Side-Chain Changes in a Minibinder Directed at a Nucleotidyltransferase Domain-Containing Protein

The target is a nucleotidyltransferase domain-containing protein from Actinomycetes, and the sequence used here may be a single domain of it: MSVSFGPVPVLTDALAGLDGVDRAYIYGSWAARYNGEPGPLPADVDVLVVGTPDADALFDLAEEASRRLRREVTMHRVSAAAWEAPTGDPFLTGVRERPLVRLNLDLDPC
The starting binder is a minibinder of 73 residues: SYEEELLKFVEKIDPELAKAFKELFLHFKKKRDYSNISEILSFLDQALDASPKKRNKFLKKIIPIFQKIAASQ

Predicted starting complex, target first:
């Protein structure tokens, strides 16, 4: 699979098997490019994970995804409360104000 | 402050990592880029919830990411 167009299925598959994930999004420059903003493909893929997954498991998934995609994958864990009401958090406010790609985790990934 | 508390904890792990984060916070405060400061603090908080080996590896991973952002400003 080409690393340039592989992040959505790779990340969806990786996160679908992880307990505690409510929702997940790609954000940042990759999501902006995917949604039509011009520019080169970014070297990094930024993932926001809403829920309560185990931190060690999340770091392991990010490392595996980085190897598969040959891109730096970072994963933020945020609570549903913080995501729905990000008062006083300029990072989460900024994420919500920019293009997002929602990963479809409500389907069985087989 | 919460920033100072997290930095003291990072310094106990590795003073060179703490120095790198202090320099990043100084840069982003000068640029009034509070979104990147908040993102780093969120990563530090998440890292504190991880095992020491994975925490330390993750902290070393994100520093160059933010250093590239800082260099572009």
């Amino acid at each position: 699979m080409s690393v340039s167009f592989g992040p959505v299925p790779v990340l969806t598959d990786a996160l679908a098997g992880l307990d505690g994930v409510d929702r997940a999004y790609i954000y940042g420059s990759w999501a902006a490019r995917y949604n039509g903003e011009p520019g080169p493909l970014p070297a990094d893929v930024d993932v926001l994970v809403v829920g309560t997954p185990d931190a060690d498991a999340l770091f392991d998934l990010a490392e595996e995804a980085s190897r598969r995609l040959r891109r730096e994958v970072t994963m933020h864990r945020v609570s549903a409360a913080a995501w729905e009401a990000p008062t006083g958090d300029p990072f989460l406010t900024g994420v919500r104000e920019r293009p997002l790609v929602r990963l479809n985790l409500d389907l069985d990934p087989c | 402050s919460y920033e100072e508390e997290l930095l003291k904890f990072v310094e106990k792990i590795d003073p060179e990592l703490a120095k790198a984060f202090k320099e990043l916070f100084l840069h982003f405060k000068k640029k009034r880029d509070y979104s990147n400061i908040s993102e780093i603090l969120s990563f530090l908080d998440q890292a504190l919830d991880a095992s020491p080996k994975k925490r330390n590896k993750f902290l070393k991973k994100i520093i160059p990411i933010f250093q590239k952002i800082a260099a572009s400003q």
The structures and binding effects described here are all computed predictions, and none of them should be taken as a laboratory result.

The first design carries the change Lys61Phe, in helix 4 of the binder. With Lys61Phe in place, the binder is predicted to underperform the starting design by a wide margin. Lys61 lies against the target's Glu72 and forms a salt bridge with it, while its side chain also hydrogen-bonds to the backbone of the target's Val73. Phe61 keeps only slight contact with the target's Val73 and Thr74. The likely reason is the loss of a positive charge beside an acidic residue, which an aromatic ring cannot replace. The starting design remains the best design so far.

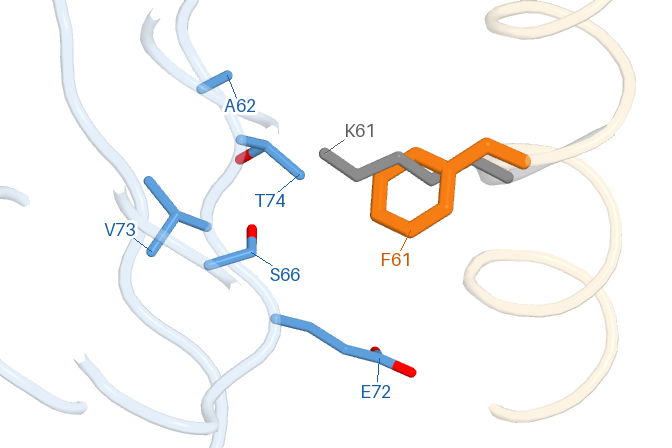
Close-up of Lys61Phe, with the old side chain in gray, the new one in orange and the target's Ala62, Ser66, Glu72, Val73 and Thr74 in blue. The close-ups each come from a single predicted structure, whose polar contacts are dashed; a bond that most other predictions lack is treated as absent in the text.

The second design makes the change Leu6Phe in helix 1. If Leu6Phe is engineered into this binder, the target is expected to find it a tighter partner. Neither Leu6 nor Phe6 has a steady contact with the target, so the interface does not explain the gain. An indirect effect through the binder's own fold is possible, but the contacts cannot show it. Phe6 is carried forward.

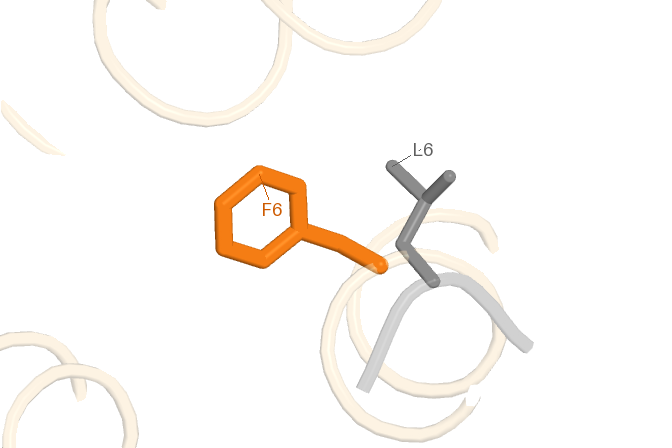
Close-up of Leu6Phe, where no target residue is close enough to be drawn.

The next change is Ala50Met, in the loop between helices 3 and 4. The thing to know about Ala50Met is that it is predicted to strengthen the interaction with the target. Ala50 touches only the target's Phe59, whereas Met50 lies against both Ala55 and Phe59. Lys57 of the binder also gains contact with Phe59, although Tyr34, Gln46 and Lys54 lose some packing against Pro90, Phe59 and Asp60 respectively. The longer nonpolar side chain probably covers more of this nonpolar patch. Met50 joins Phe6 in the best design so far.

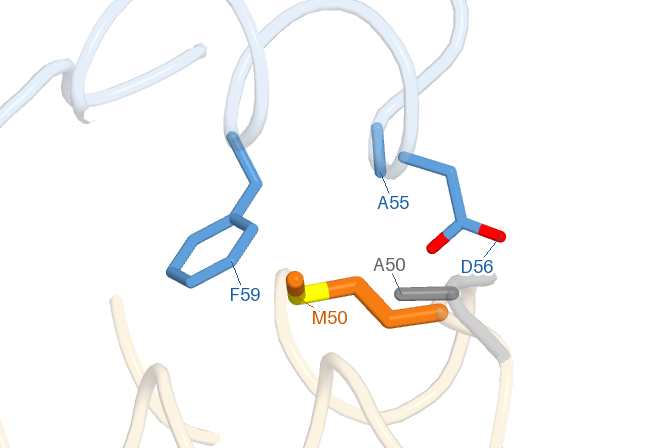
Close-up of Ala50Met beside the target's Ala55, Asp56 and Phe59.

The following design tests Phe43Tyr, in helix 3. Relative to the best design so far, Phe43Tyr is predicted to make the binder an equivalent binder of the target. Phe43 rests against the target's His76, and Tyr43 does the same. Both residues are aromatic and similar in size, which may be why so little changes. Phe43 is kept.

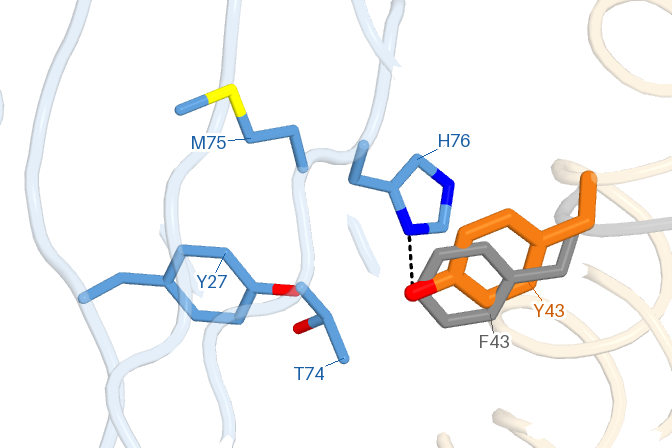
Close-up of Phe43Tyr near the target's Tyr27, Thr74, Met75 and His76.

At the same position, Phe43Ile replaces the ring with a branched aliphatic side chain. With Phe43Ile in place, the binder is predicted to match the best design so far. Ile43 makes only marginal contact with the target's His76, where Phe43 packs against it. The smaller side chain gives up contact at apparently little cost, which suggests that this packing contributes modestly. The change is not carried forward.

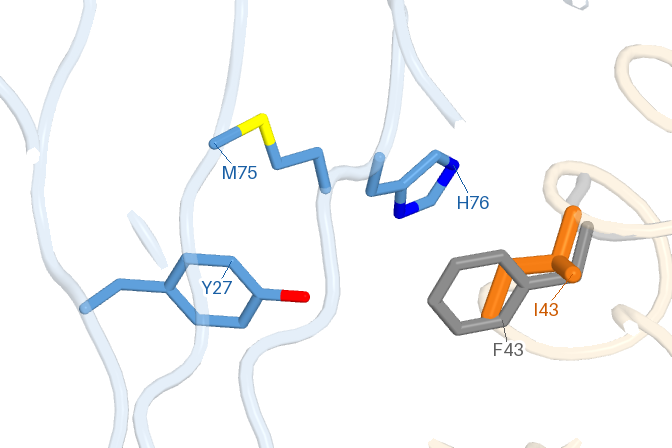
Close-up of Phe43Ile near the target's Tyr27, Met75 and His76.

Ser51Thr alters the loop residue next to Met50. If Ser51Thr is engineered into this binder, the target is expected to find it an essentially unchanged partner. Ser51 hydrogen-bonds to the target's Asp56 through both its backbone and its side chain. Thr51 retains both bonds and adds packing against Asp56. Since both residues carry a hydroxyl group, the polar role survives, and the extra methyl group brings no clear predicted benefit. Ser51 stays.

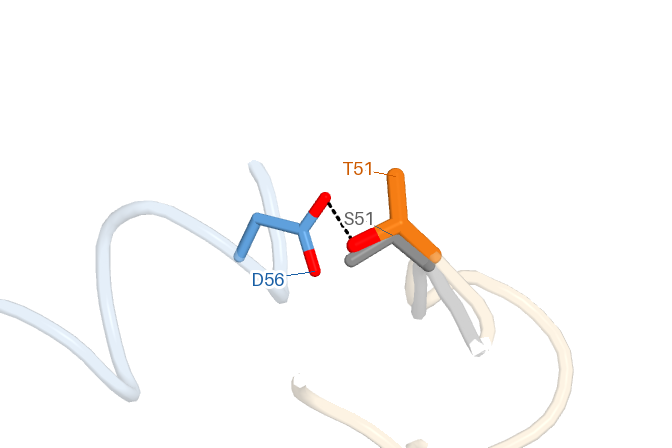
Close-up of Ser51Thr beside the target's Asp56.

Gln46Val is a change in helix 3, facing the strand that holds the target's Met75 and Arg77. The thing to know about Gln46Val is that it is predicted to leave the interaction with the target about as it was. The side chain of Gln46 hydrogen-bonds to the backbone of Met75 and Arg77 and packs against Arg77. Val46 cannot form those bonds, but it touches Ala55 and Arg77. Elsewhere, the binder's Glu39 gains a hydrogen bond and packing with His76, and Ser42 gains contact with Phe91. These gains may offset the lost polar contacts. Gln46 is retained.

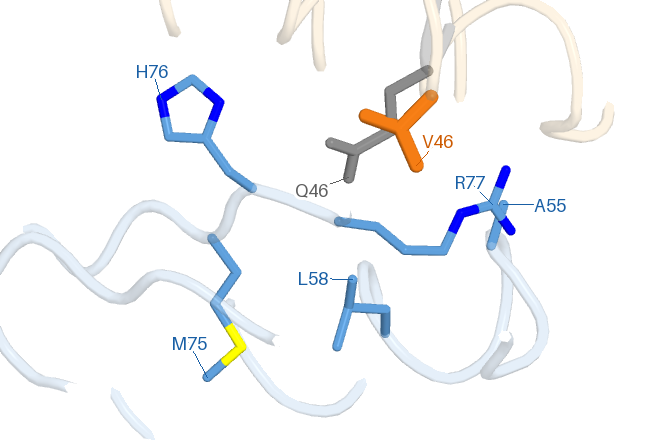
Close-up of Gln46Val near the target's Ala55, Leu58, Met75, His76 and Arg77.

Tyr34Leu changes a residue near the start of the binder's contact surface on helix 3. Relative to the best design so far, Tyr34Leu is predicted to make the binder neither better nor worse. In that design Tyr34 only grazes the target's Pro90, while Leu34 packs against it. Both side chains can offer nonpolar surface to the proline, and the closer contact yields no clear gain. Tyr34 remains.

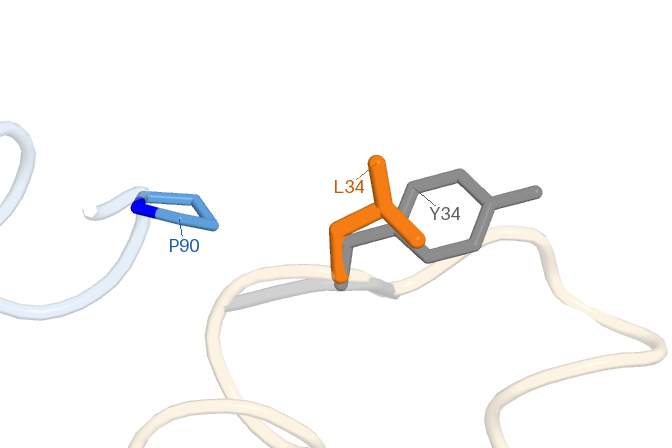
Close-up of Tyr34Leu beside the target's Pro90.

The next design introduces Ser42Gly, also in helix 3. With Ser42Gly in place, the binder is predicted to outbind the best design so far. This is not what the contacts alone would suggest: Ser42 hydrogen-bonds to the target's His76 and packs against it, whereas Gly42, having no side chain, leaves only a trace of contact. The listed contacts therefore do not account for the improvement. Gly42 is carried forward with Phe6 and Met50.

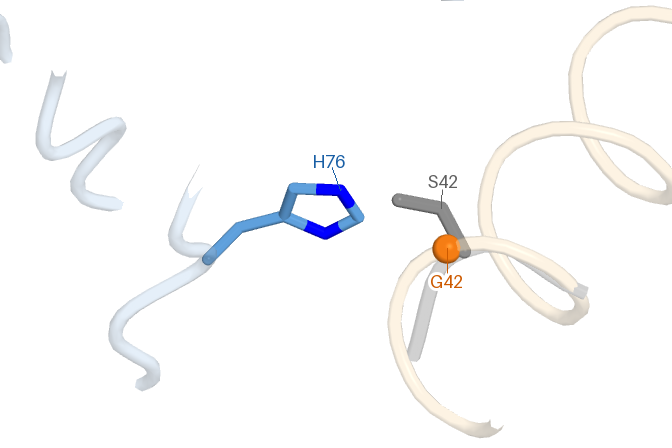
Close-up of Ser42Gly beside the target's His76.

Three changes then enter together: Phe43Tyr and Leu44Lys in helix 3, and Ile65Lys in helix 4. If Phe43Tyr, Leu44Lys and Ile65Lys are engineered into this binder, the target is expected to find it a tighter partner. Tyr43 packs against the target's Thr74 and His76 and hydrogen-bonds to His76, where Phe43 only packs against His76. Neither Leu44 nor Lys44 has a steady target contact. Ile65 has slight contact with Glu72 and Thr74, while Lys65 forms a salt bridge with Asp46 and a hydrogen bond to Tyr27. The new pairing of opposite charges is a plausible source of the gain, but this design does not separate the three changes. All three are carried forward.

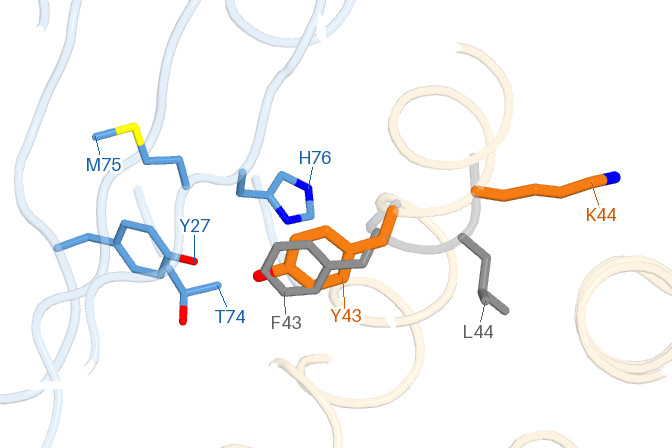
Close-up of Phe43Tyr and Leu44Lys near the target's Tyr27, Thr74, Met75 and His76.

Tyr43Phe reverses one of those three changes while leaving the other two in place. The thing to know about Tyr43Phe is that it is predicted to leave binding to the target nearly unaffected. Phe43 still packs against the target's Thr74 and His76 but loses the hydrogen bond to His76, and the binder's Lys65 loses its bond to Tyr27. The tyrosine hydroxyl therefore seems to add little on its own. Tyr43 stays in the best design so far.

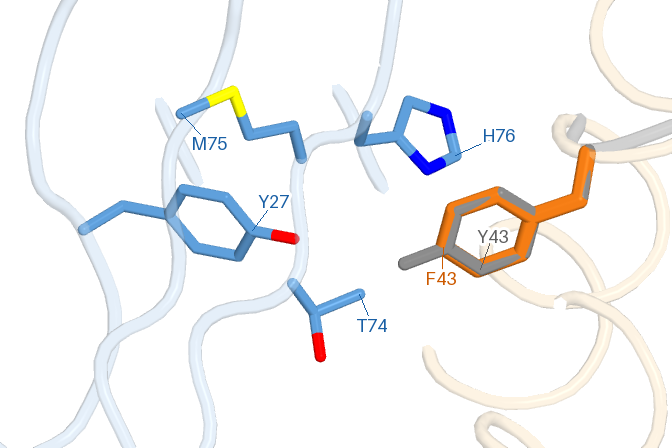
Close-up of Tyr43Phe near the target's Tyr27, Thr74, Met75 and His76.

Leu17Ile is a change in helix 2, away from the interface. Relative to the best design so far, Leu17Ile is predicted to give an equivalent binder of the target. Neither side chain has a steady target contact, and the two are alike in size and polarity, so a small effect is unsurprising. Leu17 is kept.

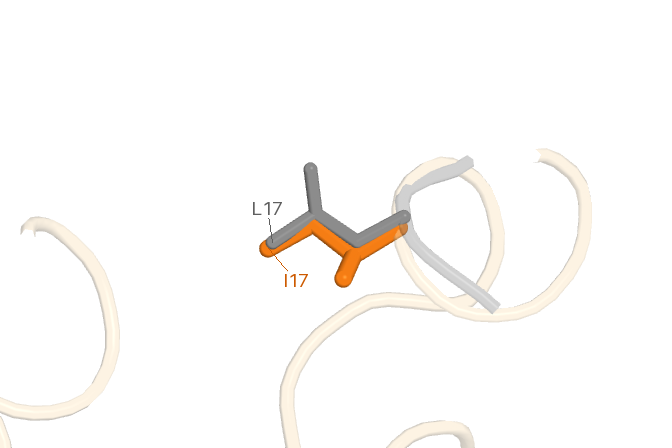
Close-up of Leu17Ile, where no target residue is close enough to be drawn.

The next design combines Tyr43Leu, Met50Leu and Ser51Thr. With these three changes in place, the binder is predicted to match the best design so far. Leu43 keeps packing against the target's His76 but loses the hydrogen bond to it and the contact with Thr74. Leu50 still covers Ala55 and Phe59 and also reaches Asp56, while Thr51 preserves both hydrogen bonds to Asp56 and packs against it. The nonpolar and hydroxyl characters of the loop are maintained, which may explain the similar result, though individual effects could cancel. None of the three is adopted.

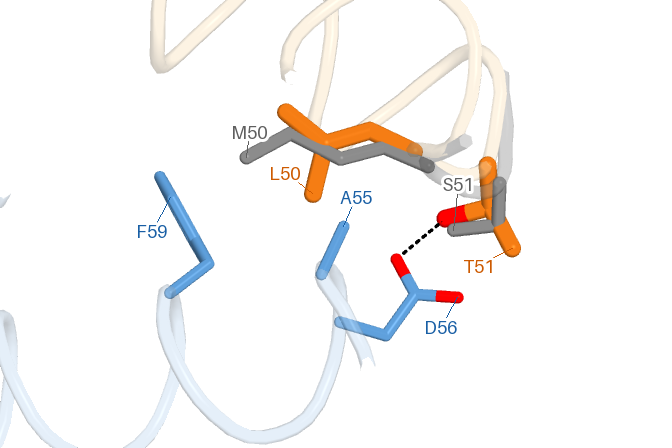
Close-up of Met50Leu and Ser51Thr beside the target's Ala55, Asp56 and Phe59.

Tyr34Leu, Gln46Asp and Lys61Met are then made together. If all three are engineered into this binder, the target is expected to find it a much looser partner. Before the changes, Tyr34 packs against the target's Pro90, Gln46 bonds to the backbone of Met75 and Arg77, and Lys61 pairs with Glu63 while bonding to the backbone of Val73. Afterward, the model gives no reliable placement of the binder, so new contacts cannot be assigned. Loss of the positive charge at position 61 is a reasonable suspect, given the similar result for Lys61Phe, but the share due to Gln46Asp is unknown. The best design so far is unchanged.

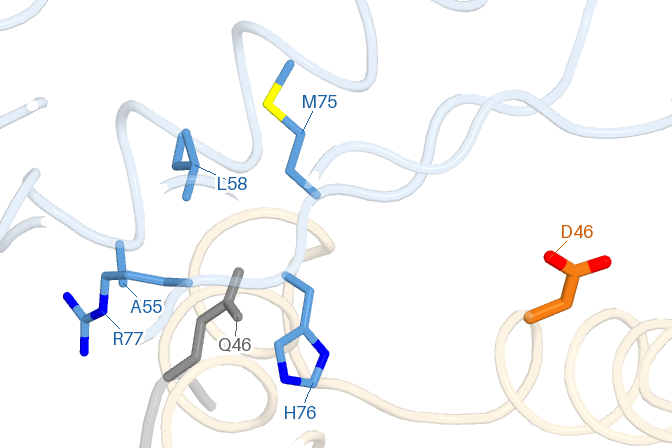
Close-up of Gln46Asp, with the variant laid onto the earlier design's pose, near the target's Ala55, Leu58, Met75, His76 and Arg77.

Another combined design contains Tyr43Ile, Lys54Ile and Phe58Leu, the last two in helix 4. The thing to know about this combination is that it is predicted to leave the strength of the interaction about the same. Ile43 packs against the target's His76 without the hydrogen bond or the contact with Thr74. Ile54 keeps its packing against Asp56 and Phe59 but loses the salt bridge with Asp60, and Leu58 still covers Phe59. Retained nonpolar contact may compensate for the lost charge pair, although the changes are not separated. The earlier residues are all kept.

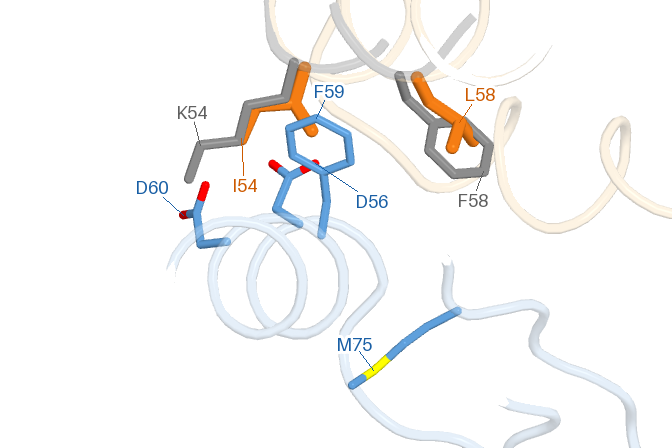
Close-up of Lys54Ile and Phe58Leu near the target's Asp56, Phe59, Asp60 and Met75.

Tyr43Leu is also made alone. Relative to the best design so far, Tyr43Leu is predicted to make the binder an equivalent binder of the target. Leu43 packs against the target's His76 but lacks the tyrosine's hydrogen bond and its contact with Thr74. As with phenylalanine, a nonpolar side chain appears sufficient here. Tyr43 is retained.

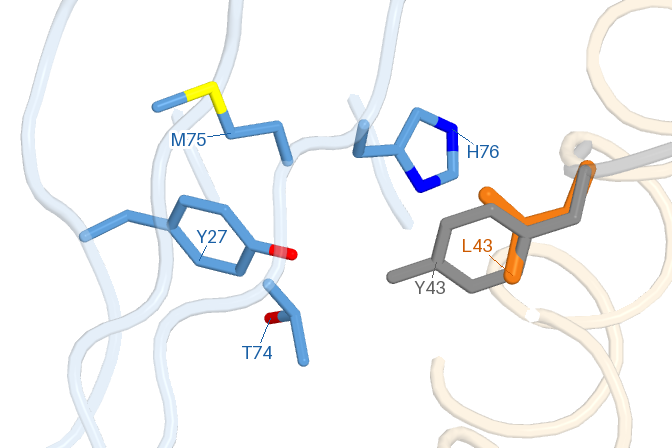
Close-up of Tyr43Leu near the target's Tyr27, Thr74, Met75 and His76.

The overall best design carries Leu6Phe, Ser42Gly, Phe43Tyr, Leu44Lys, Ala50Met and Ile65Lys, and it is predicted to bind far better than the starting design: SYEEEFLKFVEKIDPELAKAFKELFLHFKKKRDYSNISEILGYKDQALDMSPKKRNKFLKKIIPKFQKIAASQ

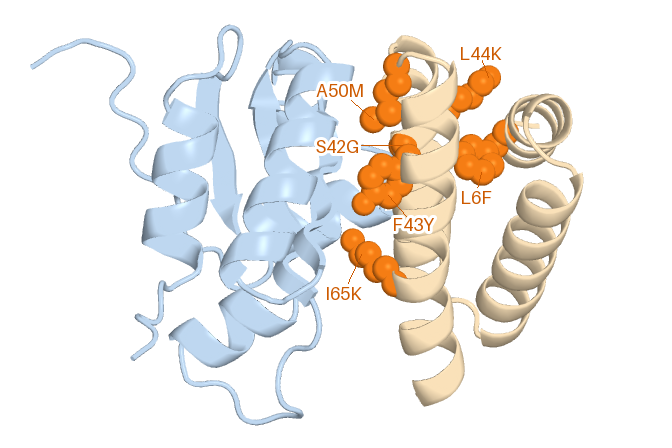
The whole final complex, with the target in pale blue, the binder in pale orange and the side chains that differ from the start as orange spheres.

Taken together, the predictions favor a binder that presents positive charge to the target's acidic residues and nonpolar surface to Phe59. Position 61 is the clearest case: lysine is favored, and phenylalanine there is predicted to be very costly. Methionine was tried only in a combination that also failed in the model, so its own cost is uncertain. Lysine at position 65 looks useful beside Asp46, though its benefit was never isolated. At position 50, a larger nonpolar side chain is favored over alanine, and leucine appears tolerable. Position 58 seems to need nonpolar bulk, and position 51 a hydroxyl group facing Asp56, although no residue without one was tested. Position 43 accepts aromatic or aliphatic side chains, and position 34 accepts tyrosine or leucine when changed alone. At position 46, glutamine and valine are predicted to serve equally well, while aspartate is best treated with caution. Glycine is favored over serine at position 42, and phenylalanine over leucine at position 6, for reasons the contacts do not reveal. The main thing to avoid is giving up the lysine at position 61; adding contacts elsewhere does not reliably improve the prediction.